# Binder swaps against a predicted nucleotidyltransferase

The target is a predicted nucleotidyltransferase from Clostridia.

Target sequence: MPVYSEHDAAELRSRFLKLRRQRERELAERKKAALAAAKRAAGVVRRHGGCRVWLFGSLAGGGRFDEHSDIDLAVAGLPREADFWRLYADVLAAAEPFSVDLVLMEAAGPELRENIRRHGVEI

Starting binder: MSRLERLYERLVRKKRDLLMRKGRFLGPADEEVFRKIVELFSRDLRRALDSGVADSERSLHAAAKEAFKRAVSRGLEELERARQ

A model of the two together, with the target as the first chain:
Amino acid sequence: MPVYSEHDAAELRSRFLKLRRQRERELAERKKAALAAAKRAAGVVRRHGGCRVWLFGSLAGGGRFDEHSDIDLAVAGLPREADFWRLYADVLAAAEPFSVDLVLMEAAGPELRENIRRHGVEI
Amino acid sequence: MSRLERLYERLVRKKRDLLMRKGRFLGPADEEVFRKIVELFSRDLRRALDSGVADSERSLHAAAKEAFKRAVSRGLEELERARQ
Repeated sequence: MPVYSEHDAAELRSRFLKLRRQRERELAERKKAALAAAKRAAGVVRRHGGCRVWLFGSLAGGGRFDEHSDIDLAVAGLPREADFWRLYADVLAAAEPFSVDLVLMEAAGPELRENIRRHGVEI
Repeated sequence: MSRLERLYERLVRKKRDLLMRKGRFLGPADEEVFRKIVELFSRDLRRALDSGVADSERSLHAAAKEAFKRAVSRGLEELERARQ
């Protein structure tokens, strides 16, 4: 049978709180890194001629950003002559180690487009 | 149908709708690439569900993100080889 003491209970609680604070710091650092990566990706989009860029989804406050979360970017005004696959490859390289889901506003459904306009963060 | 099966179906349908809209906007060649990405995505996610690797809503969402990342990487690699 386990033997409990006031010292043992306090030590377990202290260890739990330490692990929780460490995880909170790690997620905060990951989110900060993801925001920096999103800015690099937006720069790539602009170099390919994209006019406006929004951050949306969990990074824009649309939900929980966790260890599996991707960067959700939307772009408007990409020139017709732009090579989408070259752009996408360059965006992914700039955003490492994060993956990017790149939405074209002109191709998005009306519900998604409205959500991005209302709740997205233009960057 | 189970909760996980319904979630799987919603995840695949949502991704297919988004990618196929983008492909139709960009053109027939791009549409073909997105169709292949959807196929790879749905197969990988099905495998994760059927094998038990994805056994909760949280793990199925995580598996979907990994499956999509792999599908995009595969599609970009194929395009790069075809352009050489």

All structures and outcomes here are computed rather than measured.

## Design 1: F25Y and D30L

Do F25Y and D30L push the binder's predicted affinity up or down?

Prediction: Down sharply, so the starting binder remains the current lead. Its Phe25 rests against target Leu104, Glu106 and Ala107, and its Asp30 hydrogen-bonds to target Trp85. The variant cannot be placed reliably, and neither swap can be blamed alone.

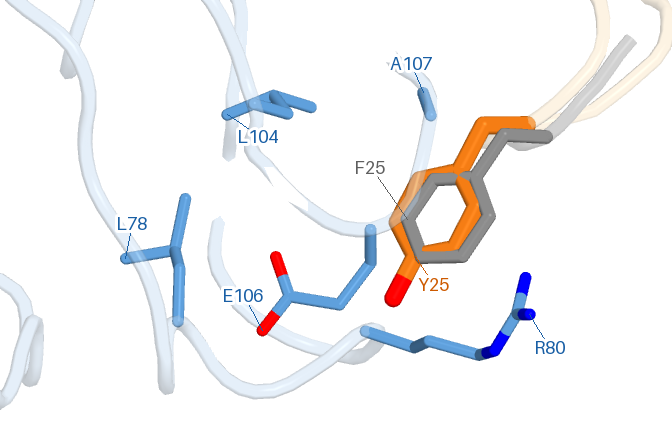
F25Y near target Leu104, Glu106 and Ala107, with the old side chain gray, the new one orange and target residues blue. Each close-up shows one of several predicted models, with close polar atoms joined by dashes; a bond that most other predictions lack is treated as absent in the text.

## Design 2: L76A

If we introduce L76A, does modelled binding go down?

Prediction: No, it goes up, and L76A is carried forward. Binder Leu76 touches target Trp85, while alanine meets both Trp85 and Arg86 in a shifted pose. Some contacts disappear, but binder Lys15 gains a salt bridge to target Asp70, and binder Leu18 and Leu19 reach target Asp101 and Trp85, respectively. The smaller side chain may let the helix settle closer.

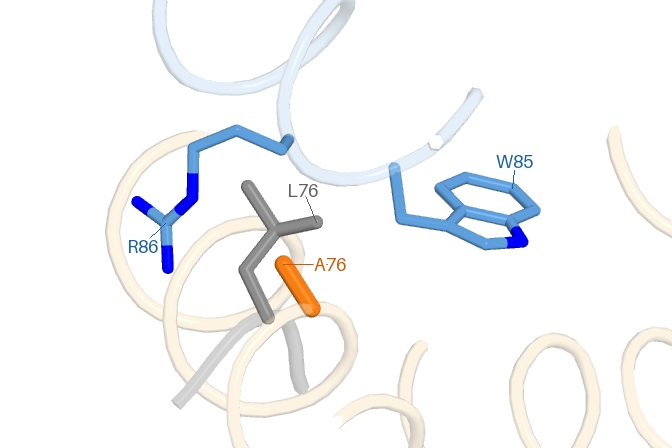
L76A beside target Trp85 and Arg86, with the old binder overlaid on the new pose.

## Design 3: F25V and V72L

Are F25V and V72L expected to improve binding?

Prediction: No, binding is far worse. Binder Val25 keeps target Ala107 but loses Leu104 and Glu106, while binder Leu72 meets the same target residues as valine: Tyr88, Ala89 and Leu92. The binder's Lys15 also loses its bridge to target Asp70. Shorter reach at 25 or crowding at 72 could be responsible.

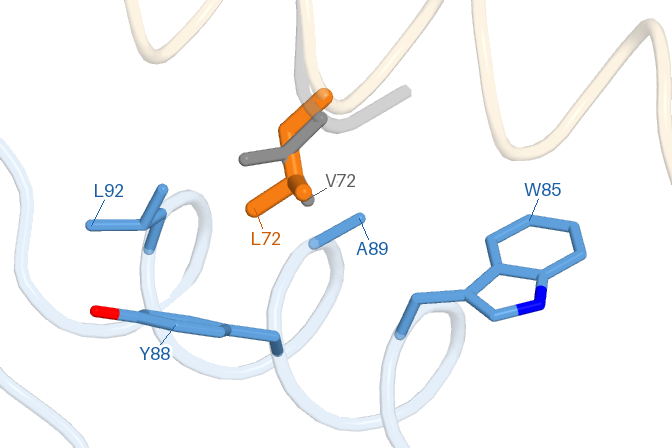
V72L among target Trp85, Tyr88, Ala89 and Leu92.

## Design 4: K69I

Is predicted binding gained or reduced with K69I?

Prediction: Greatly reduced. In the current lead, Lys69 forms a salt bridge with target Glu96. Isoleucine lacks the charge and branches near the backbone, which may suit this helical site poorly. With no dependable model of the complex, the cause stays uncertain.

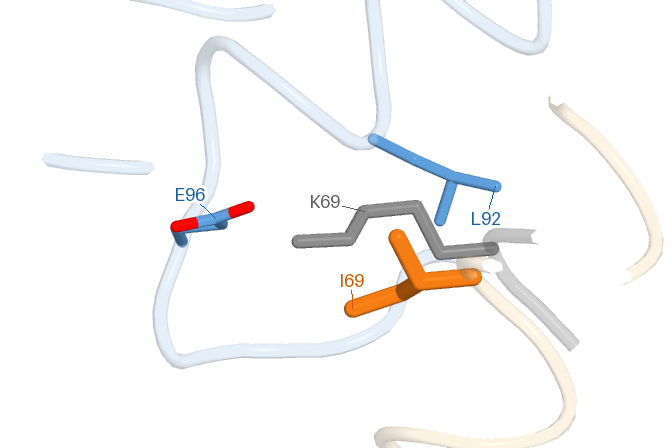
K69I near target Leu92 and Glu96.

## Design 5: V33Y

Would you expect V33Y to move computed affinity up or down?

Prediction: Down. Both valine and tyrosine on the binder's second helix lie against target Trp85, and binder Phe34 even gains contact with target Phe84. The contacts do not explain the decline, though the larger ring may fit awkwardly.

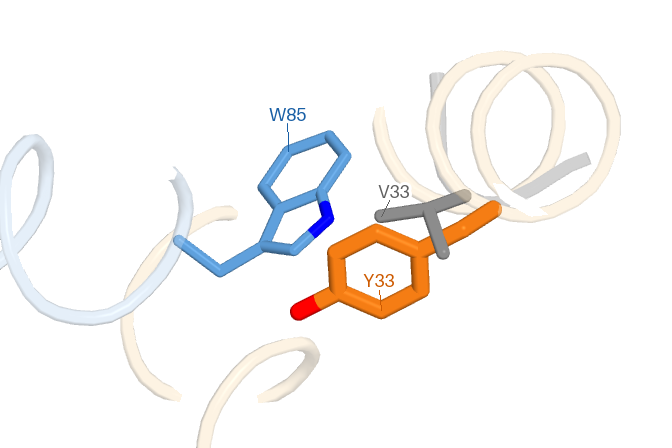
V33Y beside target Trp85.

## Design 6: R83Y

If we make R83Y, does predicted binding fall?

Prediction: Yes, it drops steeply. Binder Arg83 only grazes target Asp83, and tyrosine finds no lasting partner. Losing a positive charge near that aspartate may matter, although so faint a contact hardly explains the size of the drop.

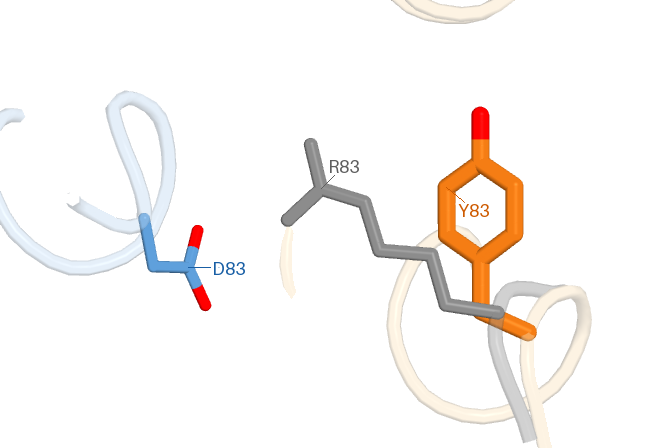
R83Y near target Asp83.

## Design 7: L79Y

Does L79Y make the modelled binder hold the target better?

Prediction: Yes, binding rises greatly, and L79Y joins the current lead. Binder Leu79 scarcely reaches target Trp85, whereas tyrosine lies against both Trp85 and Asp83. Its long aromatic side chain plausibly fills a gap there. Binder Leu26 also gains contact with target Leu104, and binder Asp30 settles against target Trp85.

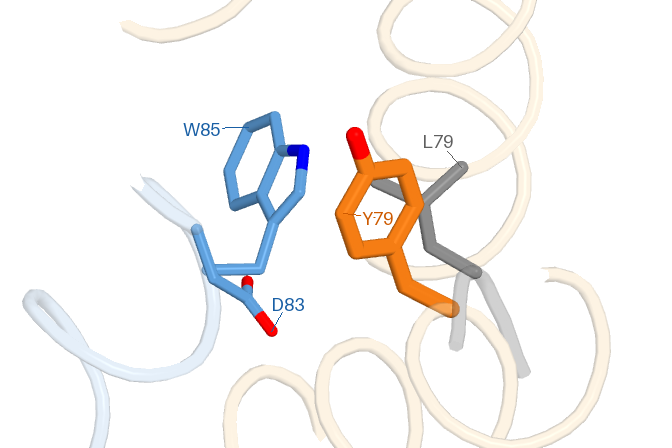
L79Y beside target Asp83 and Trp85.

## Design 8: K22Q

Is computed binding gained or reduced with K22Q?

Prediction: Neither; it is about unchanged, and the swap is set aside. Binder Lys22 touches target Phe84 and hydrogen-bonds to the backbone of target Leu102. Glutamine keeps that bond, adds another to the backbone of target Leu104, and trades Phe84 for target Val103 and Ala107. These gains and losses may cancel.

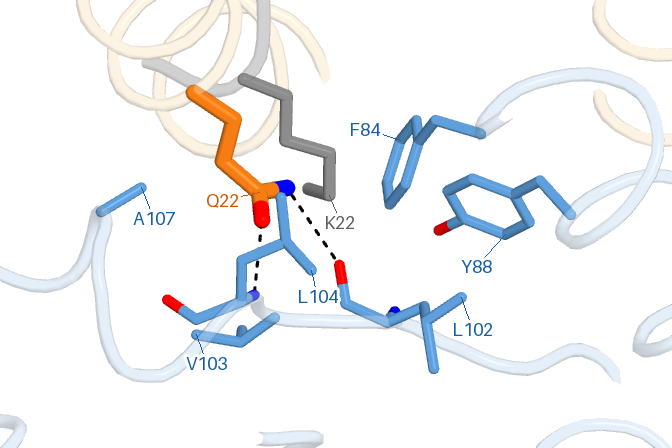
K22Q among target Phe84, Leu102, Val103, Leu104 and Ala107.

## Design 9: K22N and F34A

In your view, do K22N and F34A push predicted affinity up or down?

Prediction: Up, and both are carried forward. Binder Asn22 keeps lysine's contacts with target Phe84 and Leu102, and adds packing and a backbone hydrogen bond at target Leu104. A short amide seems well matched to this strand's available backbone. Binder Ala34 touches target Trp85, as phenylalanine does. Neither swap is tested alone, so the gain belongs to the pair.

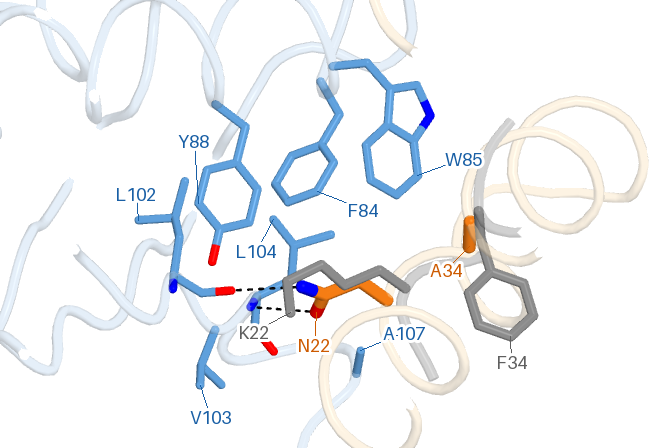
K22N and F34A with target Phe84, Trp85, Leu102 and Leu104.

## Design 10: K65Y and E77Y

If we introduce K65Y and E77Y, does modelled binding go down?

Prediction: No, it holds steady, and neither is kept. Binder Tyr65 removes a positive charge near target Arg30, retains target Ser99 and adds the neighboring Pro97 and Phe98. Binder position 77 only brushes target Arg86 either way. Binder Lys69 trades its bridge to target Glu96 for contact with target Leu92, possibly offsetting any benefit.

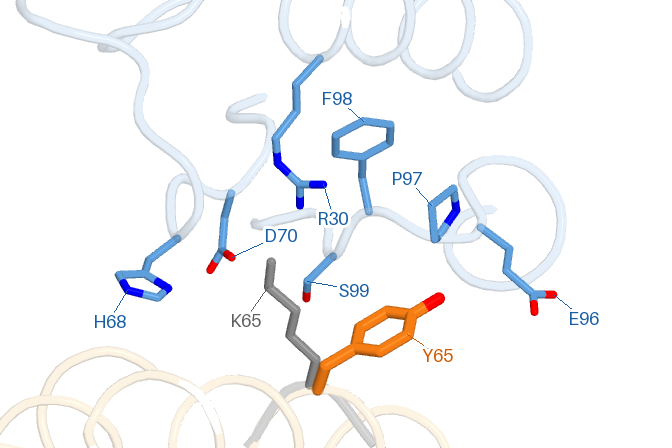
K65Y near target Arg30, Pro97, Phe98 and Ser99.

## Design 11: F25L

Does F25L improve predicted binding?

Prediction: No, it stays about the same, and the current lead keeps Phe25. Leucine preserves the ring's contacts with target Glu106 and Ala107 and adds target Leu104. A sizeable hydrophobic side chain appears sufficient here, aromatic or not.

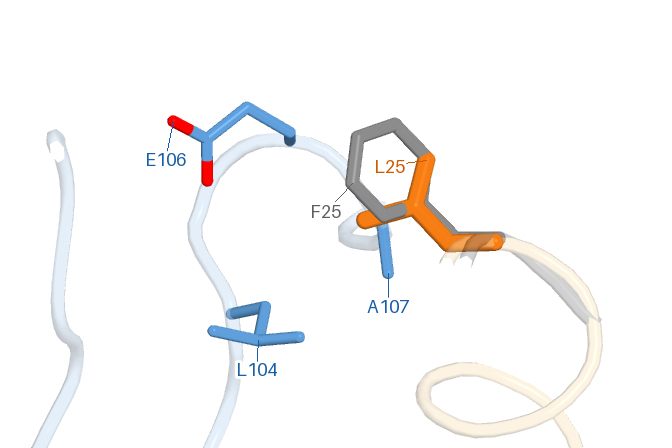
F25L beside target Leu104, Glu106 and Ala107.

## Design 12: A34V

Is modelled binding gained or reduced with A34V?

Prediction: Neither, so the binder retains Ala34. Alanine and valine both touch target Trp85. The extra bulk finds no new partner, which may explain why it makes little difference.

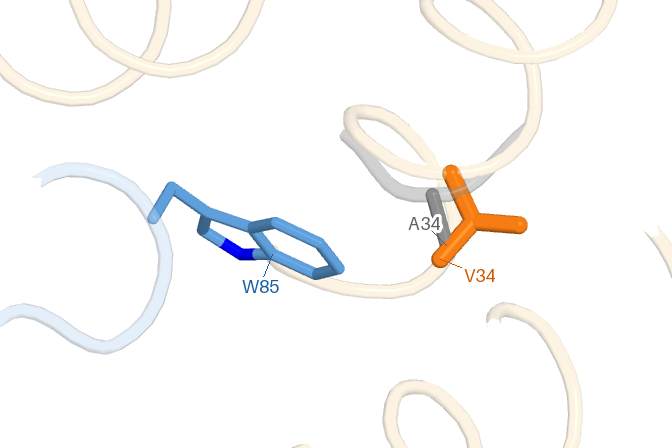
A34V beside target Trp85.

## Design 13: R58L

Which way do you think R58L moves computed affinity?

Prediction: Neither direction, it seems, and the binder keeps Arg58. Leucine rests against His68 in a target loop, just as arginine does, suggesting that this contact needs no positive charge.

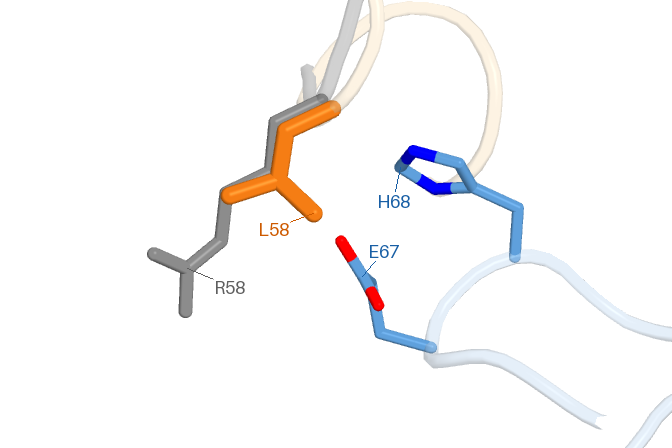
R58L near target Glu67 and His68.

## Design 14: N22L and V72W

If we make N22L and V72W, does predicted binding fall?

Prediction: Yes, by a wide margin. Binder Leu22 still touches target Phe84 and Leu104, but its side chain cannot make asparagine's hydrogen bonds to the strand. Binder Trp72 keeps target Tyr88 and Leu92 while exchanging target Ala89 for Trp85. Lost bonds, excess bulk or both could explain the drop.

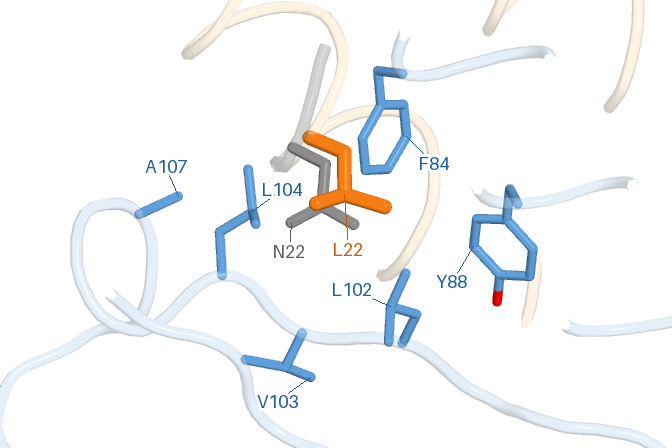
N22L among target Phe84, Leu102 and Leu104.

## Design 15: K15V and L18I

Are K15V and L18I expected to strengthen binding?

Prediction: No, it stays about level, and neither is adopted. Binder Val15 loses lysine's salt bridges to target Asp70 and Asp101, while binder Ile18 keeps target Asp101 but loses Val103. Binder Lys14 picks up a bridge to target Asp70, perhaps compensating.

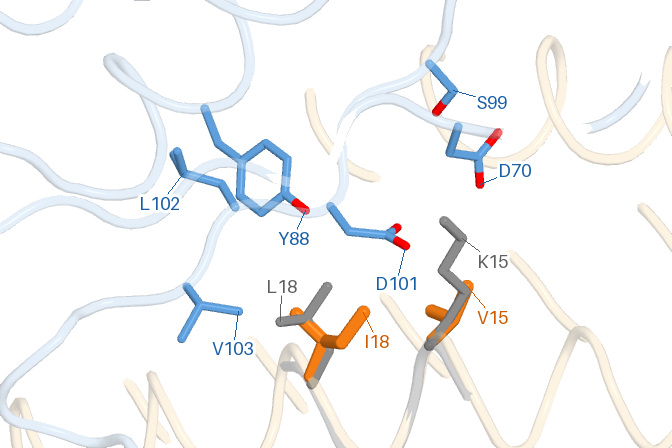
K15V and L18I near target Asp70, Asp101 and Val103.

## Design 16: R58A

Is predicted binding gained or reduced with R58A?

Prediction: Neither, and the current lead stands. Binder Arg58 leans on target His68, which alanine hardly reaches. Together with R58L, this suggests that the contact contributes little.

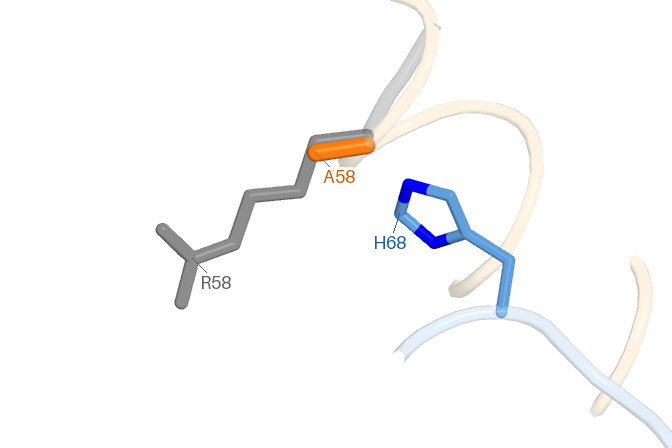
R58A near target His68.

## Design 17: K69Y

Would you say K69Y pushes modelled affinity up or down?

Prediction: Neither direction, it seems, so the binder keeps Lys69. Tyrosine gives up the salt bridge to target Glu96 and lies against target Leu92 and Ala93. That packing may replace the charge pair in a way that isoleucine, tried on an earlier lead, cannot.

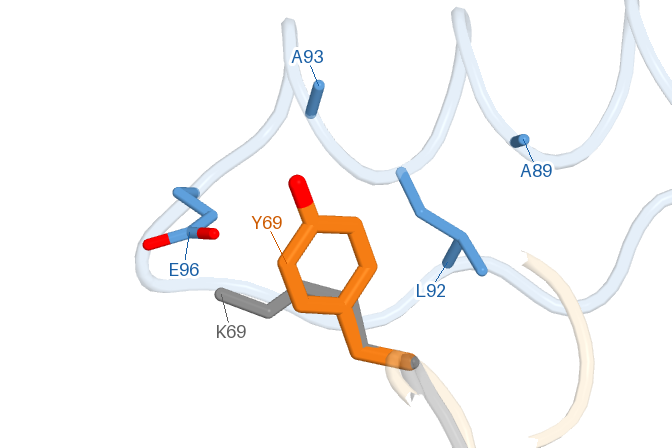
K69Y near target Leu92, Ala93 and Glu96.

## The best design and what this target wants

Design 9 is the overall best, carrying K22N, F34A, L76A and L79Y. It is predicted to bind far better than the starting binder, with a confidently modelled interface.

Final binder: MSRLERLYERLVRKKRDLLMRNGRFLGPADEEVARKIVELFSRDLRRALDSGVADSERSLHAAAKEAFKRAVSRGAEEYERARQ

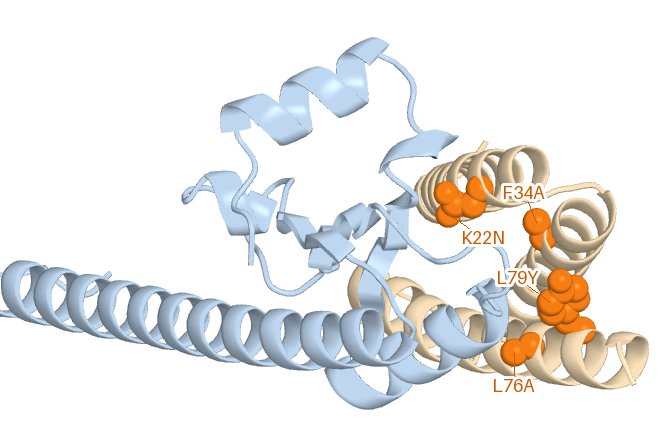
The final complex, with the target pale blue, the binder pale orange and side chains that differ from the start as orange spheres.

The predictions favor a binder that surrounds target Trp85, with a small residue at binder position 76 and tyrosine at 79, each supported by a single swap. Binder Leu19, Asp30, Val33, Ala34 and Ile37 complete that patch. Along the target strand at Leu102 and Leu104, they favor a short hydrogen-bonding amide at binder position 22, though its gain appears only alongside Ala34, and phenylalanine or leucine at 25.

Binder Val72 sits against the target helix at Tyr88, Ala89 and Leu92. The models also appear to favor binder lysine at 14 or 15 facing target Asp70 and Asp101, arginine at 83 facing target Asp83, and lysine or tyrosine at 69. Binder position 58 is permissive.

In the binder, the predictions argue against tyrosine at 33 or 83 and isoleucine at 69. They also disfavor F25Y with D30L, F25V with V72L, and N22L with V72W, although those warnings apply only to the pairs.